# Tuning a minibinder against a bacterial hemoprotein

The target, a bacterial hemoprotein: MNETQIDMIQASFAKVAPIAETAADIFYTRLFEIAPEVKPMFKGDLSEQGKKLMTTLGVVVNGLKDLDKIVPVAQQLAVKHVDYGVKAEHYQPVGEALIFTLEKGLGDAFTPELKEAWVGAYTTLSGVMIDAAYPSAAEETVIAAAETAPAAKKPWWKLW

The starting minibinder: SSPAEREERLLYLALLKFFFFLIAILREIVKRKMREVRNSPEANSKEGRALLKYLDDLRKMLEENMEELDKEMEEAVQ

Here is the predicted structure of the unmutated complex.
Amino acid sequence: MNETQIDMIQASFAKVAPIAETAADIFYTRLFEIAPEVKPMFKGDLSEQGKKLMTTLGVVVNGLKDLDKIVPVAQQLAVKHVDYGVKAEHYQPVGEALIFTLEKGLGDAFTPELKEAWVGAYTTLSGVMIDAAYPSAAEETVIAAAETAPAAKKPWWKLW
Amino acid sequence: SSPAEREERLLYLALLKFFFFLIAILREIVKRKMREVRNSPEANSKEGRALLKYLDDLRKMLEENMEELDKEMEEAVQ
């Protein structure tokens, strides 16, 4: 992410933070549209959980310029969840629901350029979690792709 | 459980892990801010002490949220 994209993301999220409850509702509604079977897994107060998620995301986004100093510490915390079996593909619906929420919450302010920046931010954050938690799983996937297409020039995830 | 139920559980875990990661980042941001205030000229002012108390309470709440998410993830893994 470049500094201009970071500035755009921070400004956009300042607009969403005051409406965190509405944004949380949009997020879970969209997530359950994408993956309706996951809804029974969610117990407790989704309104309160969603407010925490959106508020936390807003503060993290505001800290993006310092992220290179903070991420290594947070990666160590993510290591303790390594055996849960979550793969890169499982982060995709979460990311889609997030981008949809920003699109609805920001309206016309959510330009194609801003969308690209947010997709990049989400991809970076989820990639850090995958690399920190499952480095051998990422290596295994690359090896499998190489075995099926030994001279492939495409990334392994685009072969499937 | 069925393969479809397993995939739903993995999606749920992906959300919880993402949320945990965000809260962990926020806790580190709060801890850095606390150090900045402690090292500032305002550290012993009424305003500085109030800010430090607020940040310390926030840090504790974030740690409690992380513990709750840890338990929820362990239950979802079964």

All structures and effects on binding described here were computed predictions, not measurements.

## 1. Y12I and F20I

Benchmarked against the starting design, the Y12I/F20I variant ranked far lower for predicted binding and was set aside. In the binder's first helix, Y12 had rested against target M41 and F42 and hydrogen-bonded to the M41 backbone, while F20 had met target L77 and H81. Isoleucine offers neither a ring nor a hydroxyl. Either loss could have mattered, but the variant could not be placed reliably on the target.

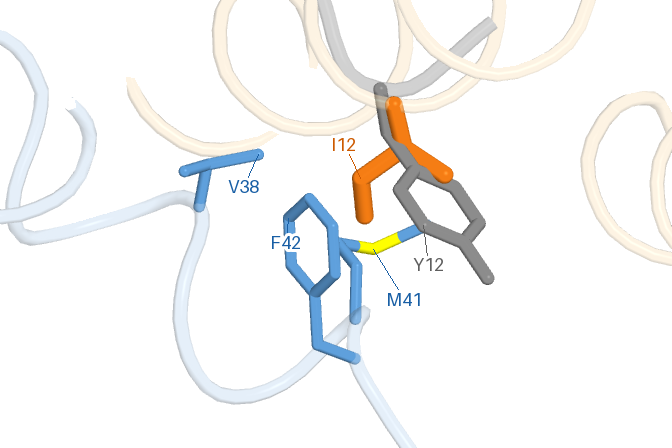
Y12I, laid onto the starting design's pose, with the old side chain gray, the new one orange and target V38, M41 and F42 blue. Dashes in these pictures mark polar contacts in a single prediction; only those that persist from model to model count as bonds in the text.

## 2. R9I, F19W and V77W

Versus the starting design, the R9I/F19W/V77W variant was predicted to be the weaker binder and was dropped. Binder R9 had touched target M41, F19 had lain against target K52 and L53, and V77, in the second helix, had met target Y84. The new complex was too uncertain to show which mutation hurt.

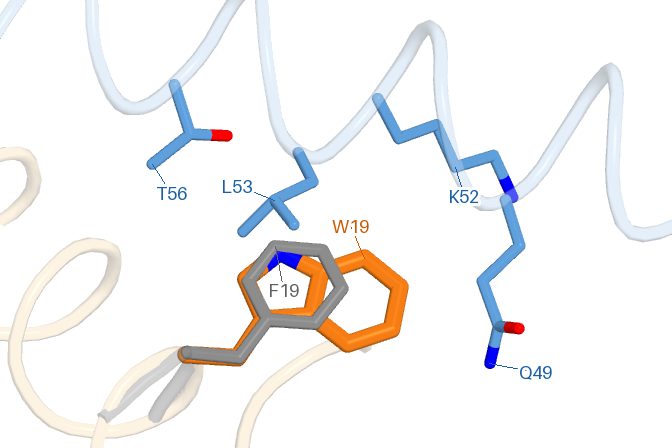
F19W beside target Q49, K52, L53 and T56.

## 3. K17H and F18I

Following K17H and F18I, the binder was expected to bind more weakly, so the start remained the working design. Binder K17 had hydrogen-bonded to the backbone of target H81, and F18 had leaned on target Y122 and M129. The shorter replacements may have failed to reach these partners, though no dependable pose emerged to confirm it.

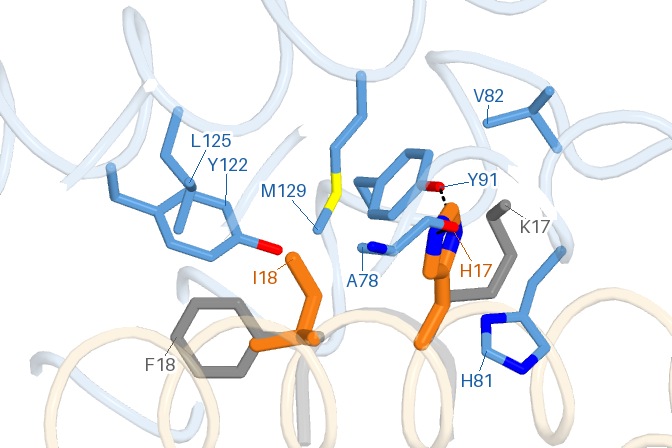
K17H and F18I with target H81, Y91, Y122 and M129.

## 4. F20Y and L26M

Introducing F20Y and L26M weakened predicted binding, and neither was kept. The first added a hydroxyl to a ring that had faced target L77 and H81. The second lengthened a side chain beside target T56 and V59. Crowding was possible at either site, but the variant's placement was uncertain.

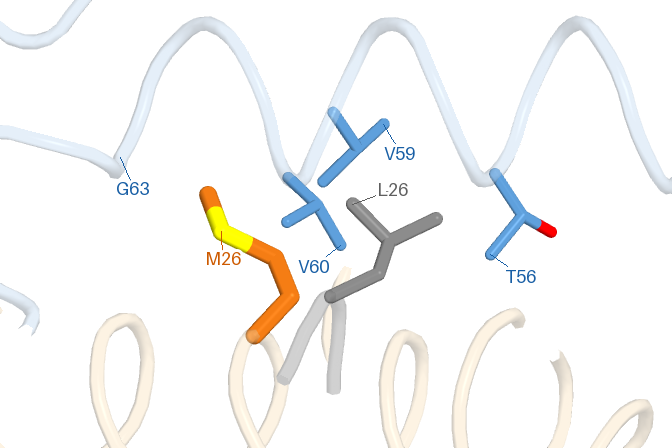
L26M near target T56, V59, V60 and G63.

## 5. L15W and F19Y

The computed effect of L15W with F19Y was favorable for binding, and this variant became the working design. Binder W15 retained leucine's contacts with target F27, F42 and V94 and also reached Y28 and Q49. Binder Y19 stayed against target L53 but left K52. Fuller occupation of the hydrophobic pocket around position 15 may have helped, although the two mutations were not separated.

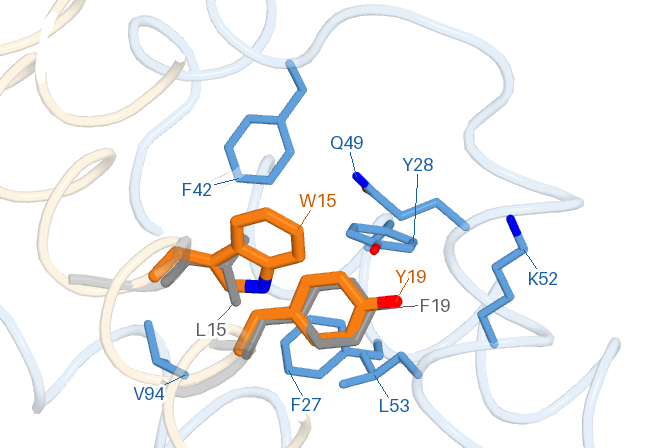
L15W and F19Y among target F27, Y28, F42, L53 and V94.

## 6. E8T

In terms of predicted binding, E8T was an improvement over the working design and was carried forward. Binder E8, near the start of the first helix, had placed its negative charge close to that of target E37. Threonine still touched E37 but was smaller and uncharged, so it probably relieved repulsion.

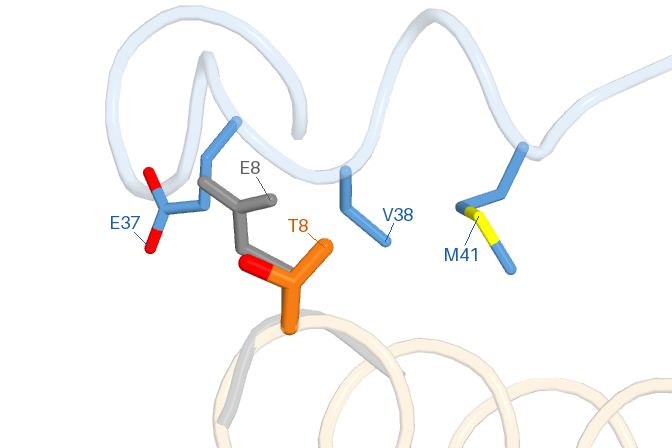
E8T next to target E37, V38 and M41.

## 7. W15I, Y19F and F20Y

Benchmarked against the working design, the W15I/Y19F/F20Y variant ranked lower for predicted binding and was discarded. Binder I15 exchanged target F27, Y28 and L53 for L31 and V38, while F19 picked up target F27. Binder Y20 kept target H81 but lost L77 and A78. F20Y had now appeared in two losing variants, though never alone.

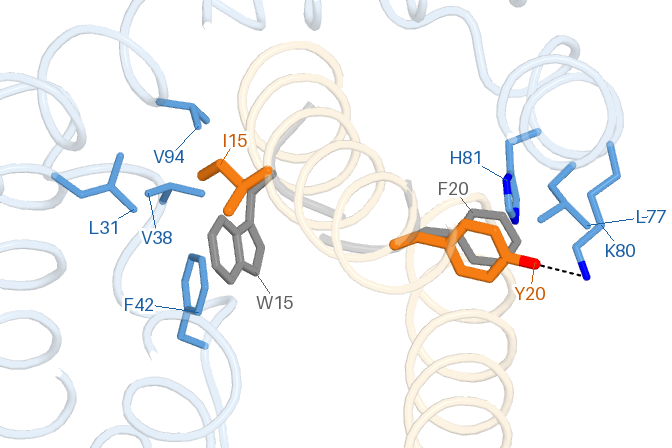
W15I and F20Y with target L31, V38, F42, L77 and H81.

## 8. W15I

Versus the working design, the variant with W15I alone was modelled as the weaker binder, so W15 stayed. Isoleucine again held target F42 and V94 and reached L31 and V38, while giving up F27, Y28 and L53. Farther away, binder K17 lost its hydrogen bond to target H81, and Y19 gained one to target Y28. The cost in this design may therefore have reflected shifts along the helix as well as the missing ring.

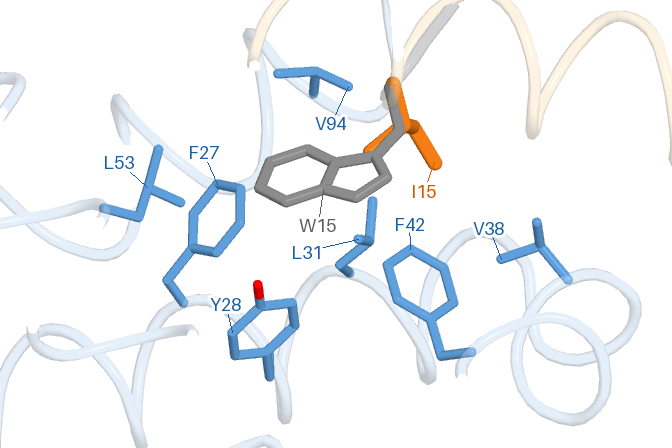
W15I among target F27, Y28, L31, V38, F42 and V94.

## 9. T8K

Following T8K, the binder was predicted to bind more weakly, and T8 was retained. A positive charge beside target E37 might have seemed attractive, but lysine merely touched that residue, as threonine had, and formed no salt bridge. The contacts did not explain the loss, though a long, flexible side chain can be costly to confine.

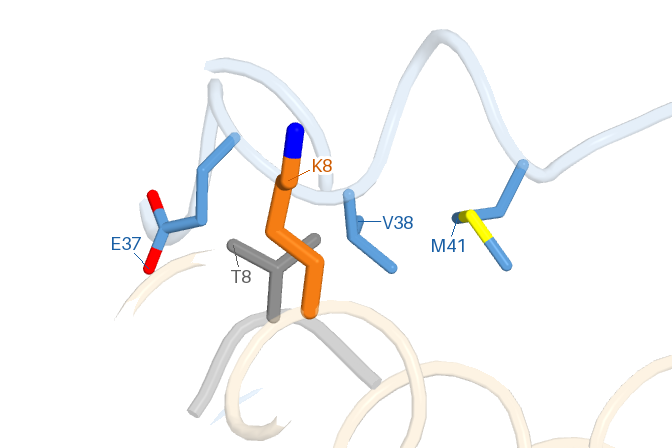
T8K beside target E37, V38 and M41.

## 10. K17W

Placing K17W in the binder weakened computed binding, and the mutation was dropped. Tryptophan spread across target L77, A78, H81, Y91 and M129, replacing lysine's hydrogen bond to the H81 backbone with one to Y91. Meanwhile, binder F20 lost target A78 and H81. The bulky ring apparently gained its contacts at a neighbor's expense.

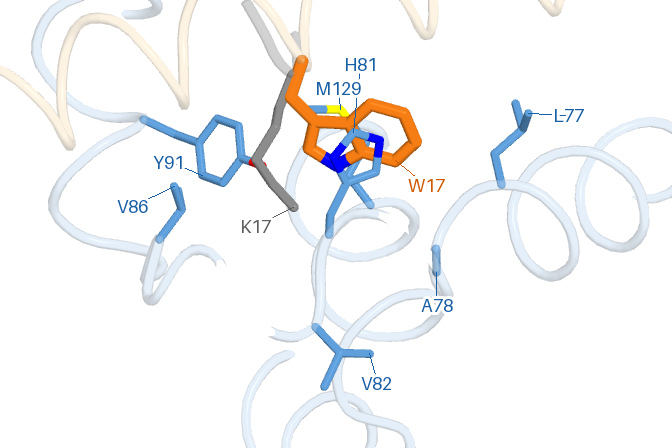
K17W among target L77, A78, H81, Y91 and M129.

## 11. L22V and A24M

The predicted effect of L22V with A24M was unfavorable for binding, leaving the working design unchanged. Binder V22 kept target L57 but traded V60 for the more polar T56. Binder M24 extended beyond alanine's partner, target A74, to I70, V73 and L77, while F18 lost target M129. Either poorer hydrophobic contact at 22 or crowding at 24 could have been responsible.

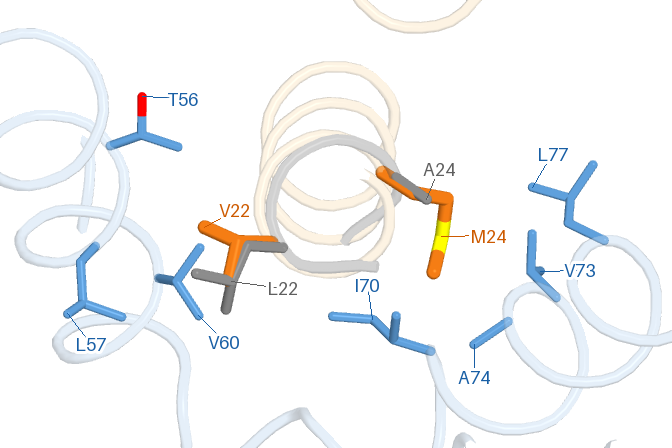
L22V and A24M with target T56, V60, I70, A74 and L77.

## 12. Y19F and L26A

In terms of predicted binding, Y19F with L26A was a large improvement, and the variant became the working design. Without its hydroxyl, binder F19 touched target Q49 and K52 as well as L53. Binder A26 kept target V59 and released T56. Elsewhere, binder L11, F18 and I29 gained target V38, Y91 and V60, respectively. A smaller residue at 26 may have let the helix settle more snugly, but neither mutation was tested alone.

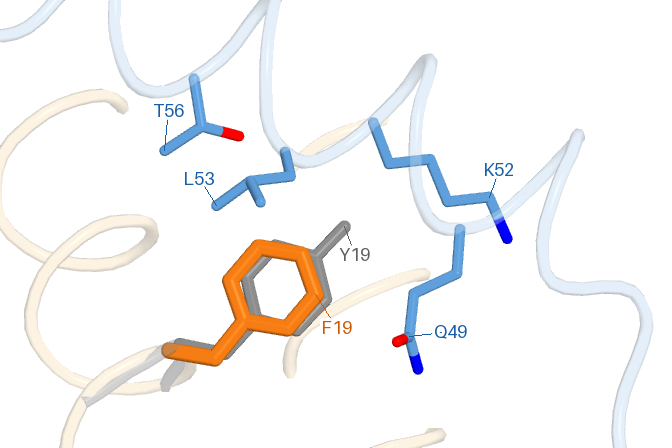
Y19F beside target Q49, K52, L53 and T56.

## 13. F21D and M73L

Benchmarked against the working design, the F21D/M73L variant ranked about equally for predicted binding and was not adopted. Binder F21 had touched target A74, Q75, L125, V128 and M129, of which aspartate kept only M129. In the second helix, position 73 switched from target H81 to Y84. The contacts did not explain why replacing so well surrounded a ring with a charge was tolerated.

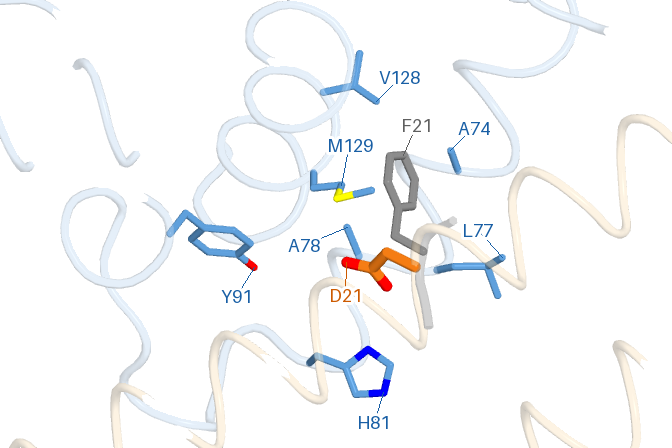
F21D near target A74, L77, V128 and M129.

## 14. A14F and I23H

Versus the working design, the A14F/I23H variant was predicted to be about as good a binder and was not kept. Binder F14 added target V94 and M129 to alanine's H90 and Y91, while H23 touched target T56 as isoleucine had. However, binder L10, F18 and F21 lost target V86, Y91 and L125, respectively, so gains and losses may have cancelled.

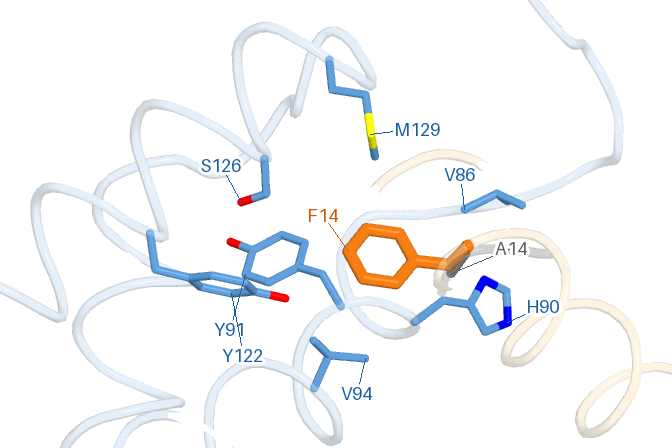
A14F among target H90, Y91, V94 and M129.

## 15. T8A

Following T8A, the binder was expected to bind about as strongly as before, and T8 stayed. Alanine still touched target E37, though no longer V38. Threonine's hydroxyl thus seemed dispensable. Taken with the glutamate and lysine results, this suggested that being small and uncharged mattered most here.

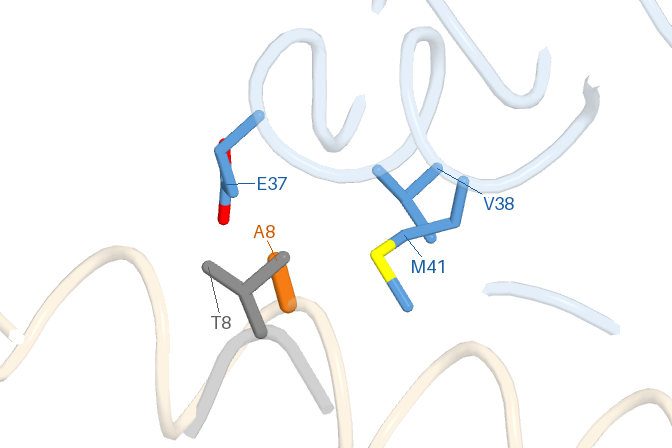
T8A next to target E37, V38 and M41.

## 16. W15T and K17E

Introducing W15T and K17E left predicted binding roughly as it was, and neither was carried forward. Of tryptophan's partners, binder T15 kept only target F42 and V94. Position 17 left target V86 and M129, and its glutamate touched target Y84 and hydrogen-bonded to Y91 and Y134. Those bonds may have offset an emptier pocket at 15, but K17E was not tried alone.

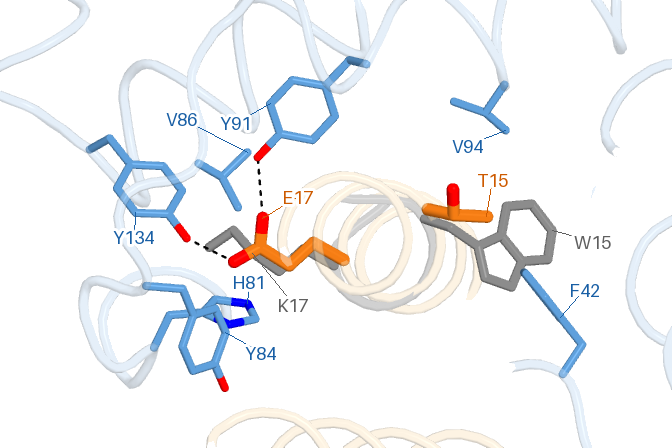
K17E and W15T with target F42, Y84, Y91, V94 and Y134.

## 17. W15I, I23A and N65F

The computed effect of W15I, I23A and N65F together was favorable for binding, and all three entered the working design. Binder I15 again met target L31, V38, F42 and V94, while A23 only grazed target T56. In the second helix, F65 gave up asparagine's hydrogen bond to target K52 but lay across Q49, K52 and L53. Since W15I alone had hurt an earlier design, the gain plausibly came from the new ring, the trimming at 23 or the combination.

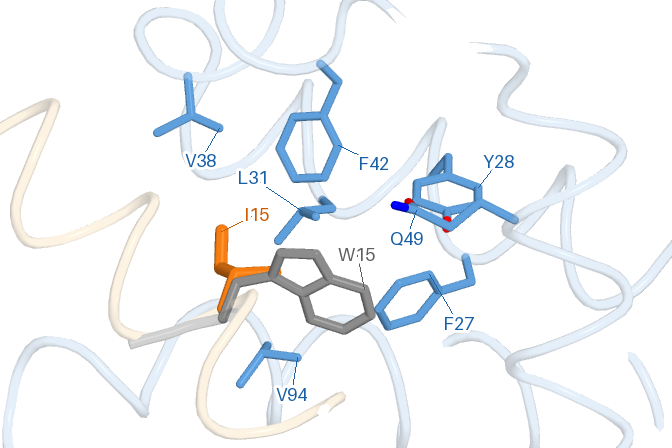
W15I with target F27, L31, V38, F42 and V94.

## 18. I15V and A26M

In terms of predicted binding, I15V with A26M was a large step backward and was rejected. Binder V15 no longer reached target L31 or V38, while M26 added target T55 and T56 to V59. An equally small threonine at 15 had been tolerated alongside K17E, so suspicion fell partly on bulk at 26, although neither mutation was isolated.

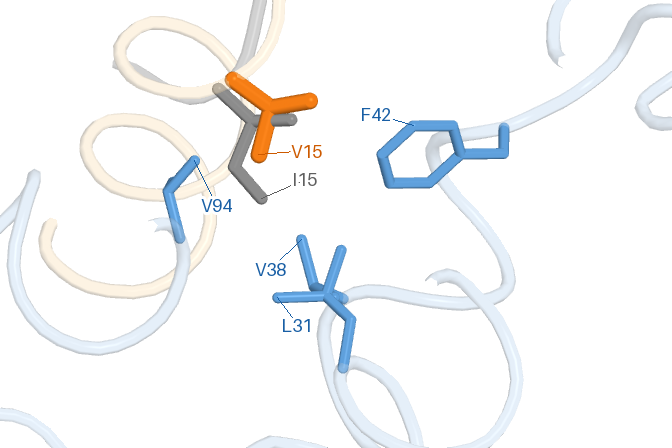
I15V among target L31, V38, F42 and V94.

## 19. Y12L, L58Y and F65I

Benchmarked against the working design, the Y12L/L58Y/F65I variant ranked far lower for predicted binding and was set aside. Binder L12 still touched target M41 and F42 but lost the backbone hydrogen bond, and I65 kept target K52 while losing Q49 and L53. New hydrogen bonds from binder Y58 to target T56 did not rescue the variant. Both variants that replaced Y12 fared very poorly, hinting that its hydroxyl mattered, though each carried other mutations.

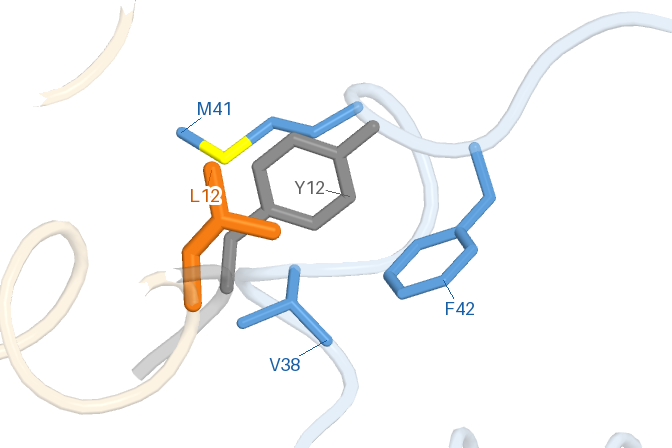
Y12L beside target V38, M41 and F42.

## The final design

Variant 17 was the best overall and was predicted to bind far better than the start. It differed from the start by E8T, L15I, I23A, L26A and N65F, position 19 having returned to phenylalanine.

Its sequence: SSPAERETRLLYLAILKFFFFLAAIAREIVKRKMREVRNSPEANSKEGRALLKYLDDLRKMLEEFMEELDKEMEEAVQ

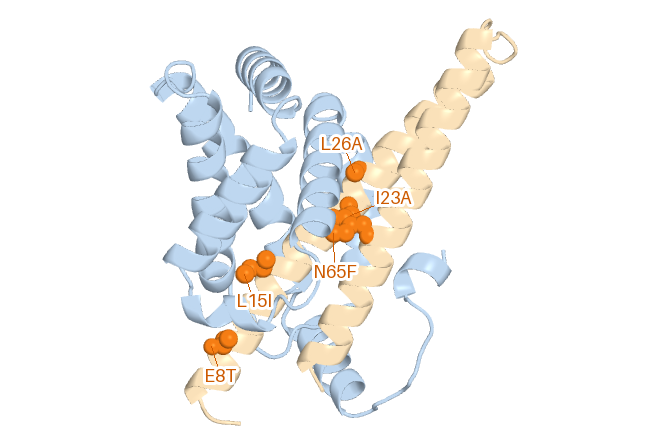
The final complex, with the target pale blue, the binder pale orange and the side chains that differ from the start as orange spheres.

## What this target wants from a binder

The predictions favored a long, largely hydrophobic helical face. Binder I15 sat among target L31, V38, F42 and V94, F18 met target Y122 and M129, and F19 met target F27 and L53. Farther along, binder L22, I25 and I29 covered the patch around target V60 and I70. The second helix added hydrophobic support, including binder F65 across target Q49, K52 and L53.

The clearest preference, supported by single mutations, was for a small, uncharged residue at binder position 8, opposite target E37. Combined mutations more tentatively favored tyrosine at 12 for its bond to the target M41 backbone, phenylalanine at 19, 20 and 65, and alanine at 23 and 26. Position 15 depended on context: tryptophan beat isoleucine in a direct comparison, yet the best design carried isoleucine.

The predictions argued against glutamate or lysine at 8, tryptophan at 17 and, less certainly, methionine at 26. Larger side chains often gained contacts while other binder residues lost theirs, so added bulk was best judged by the fit of the whole helix.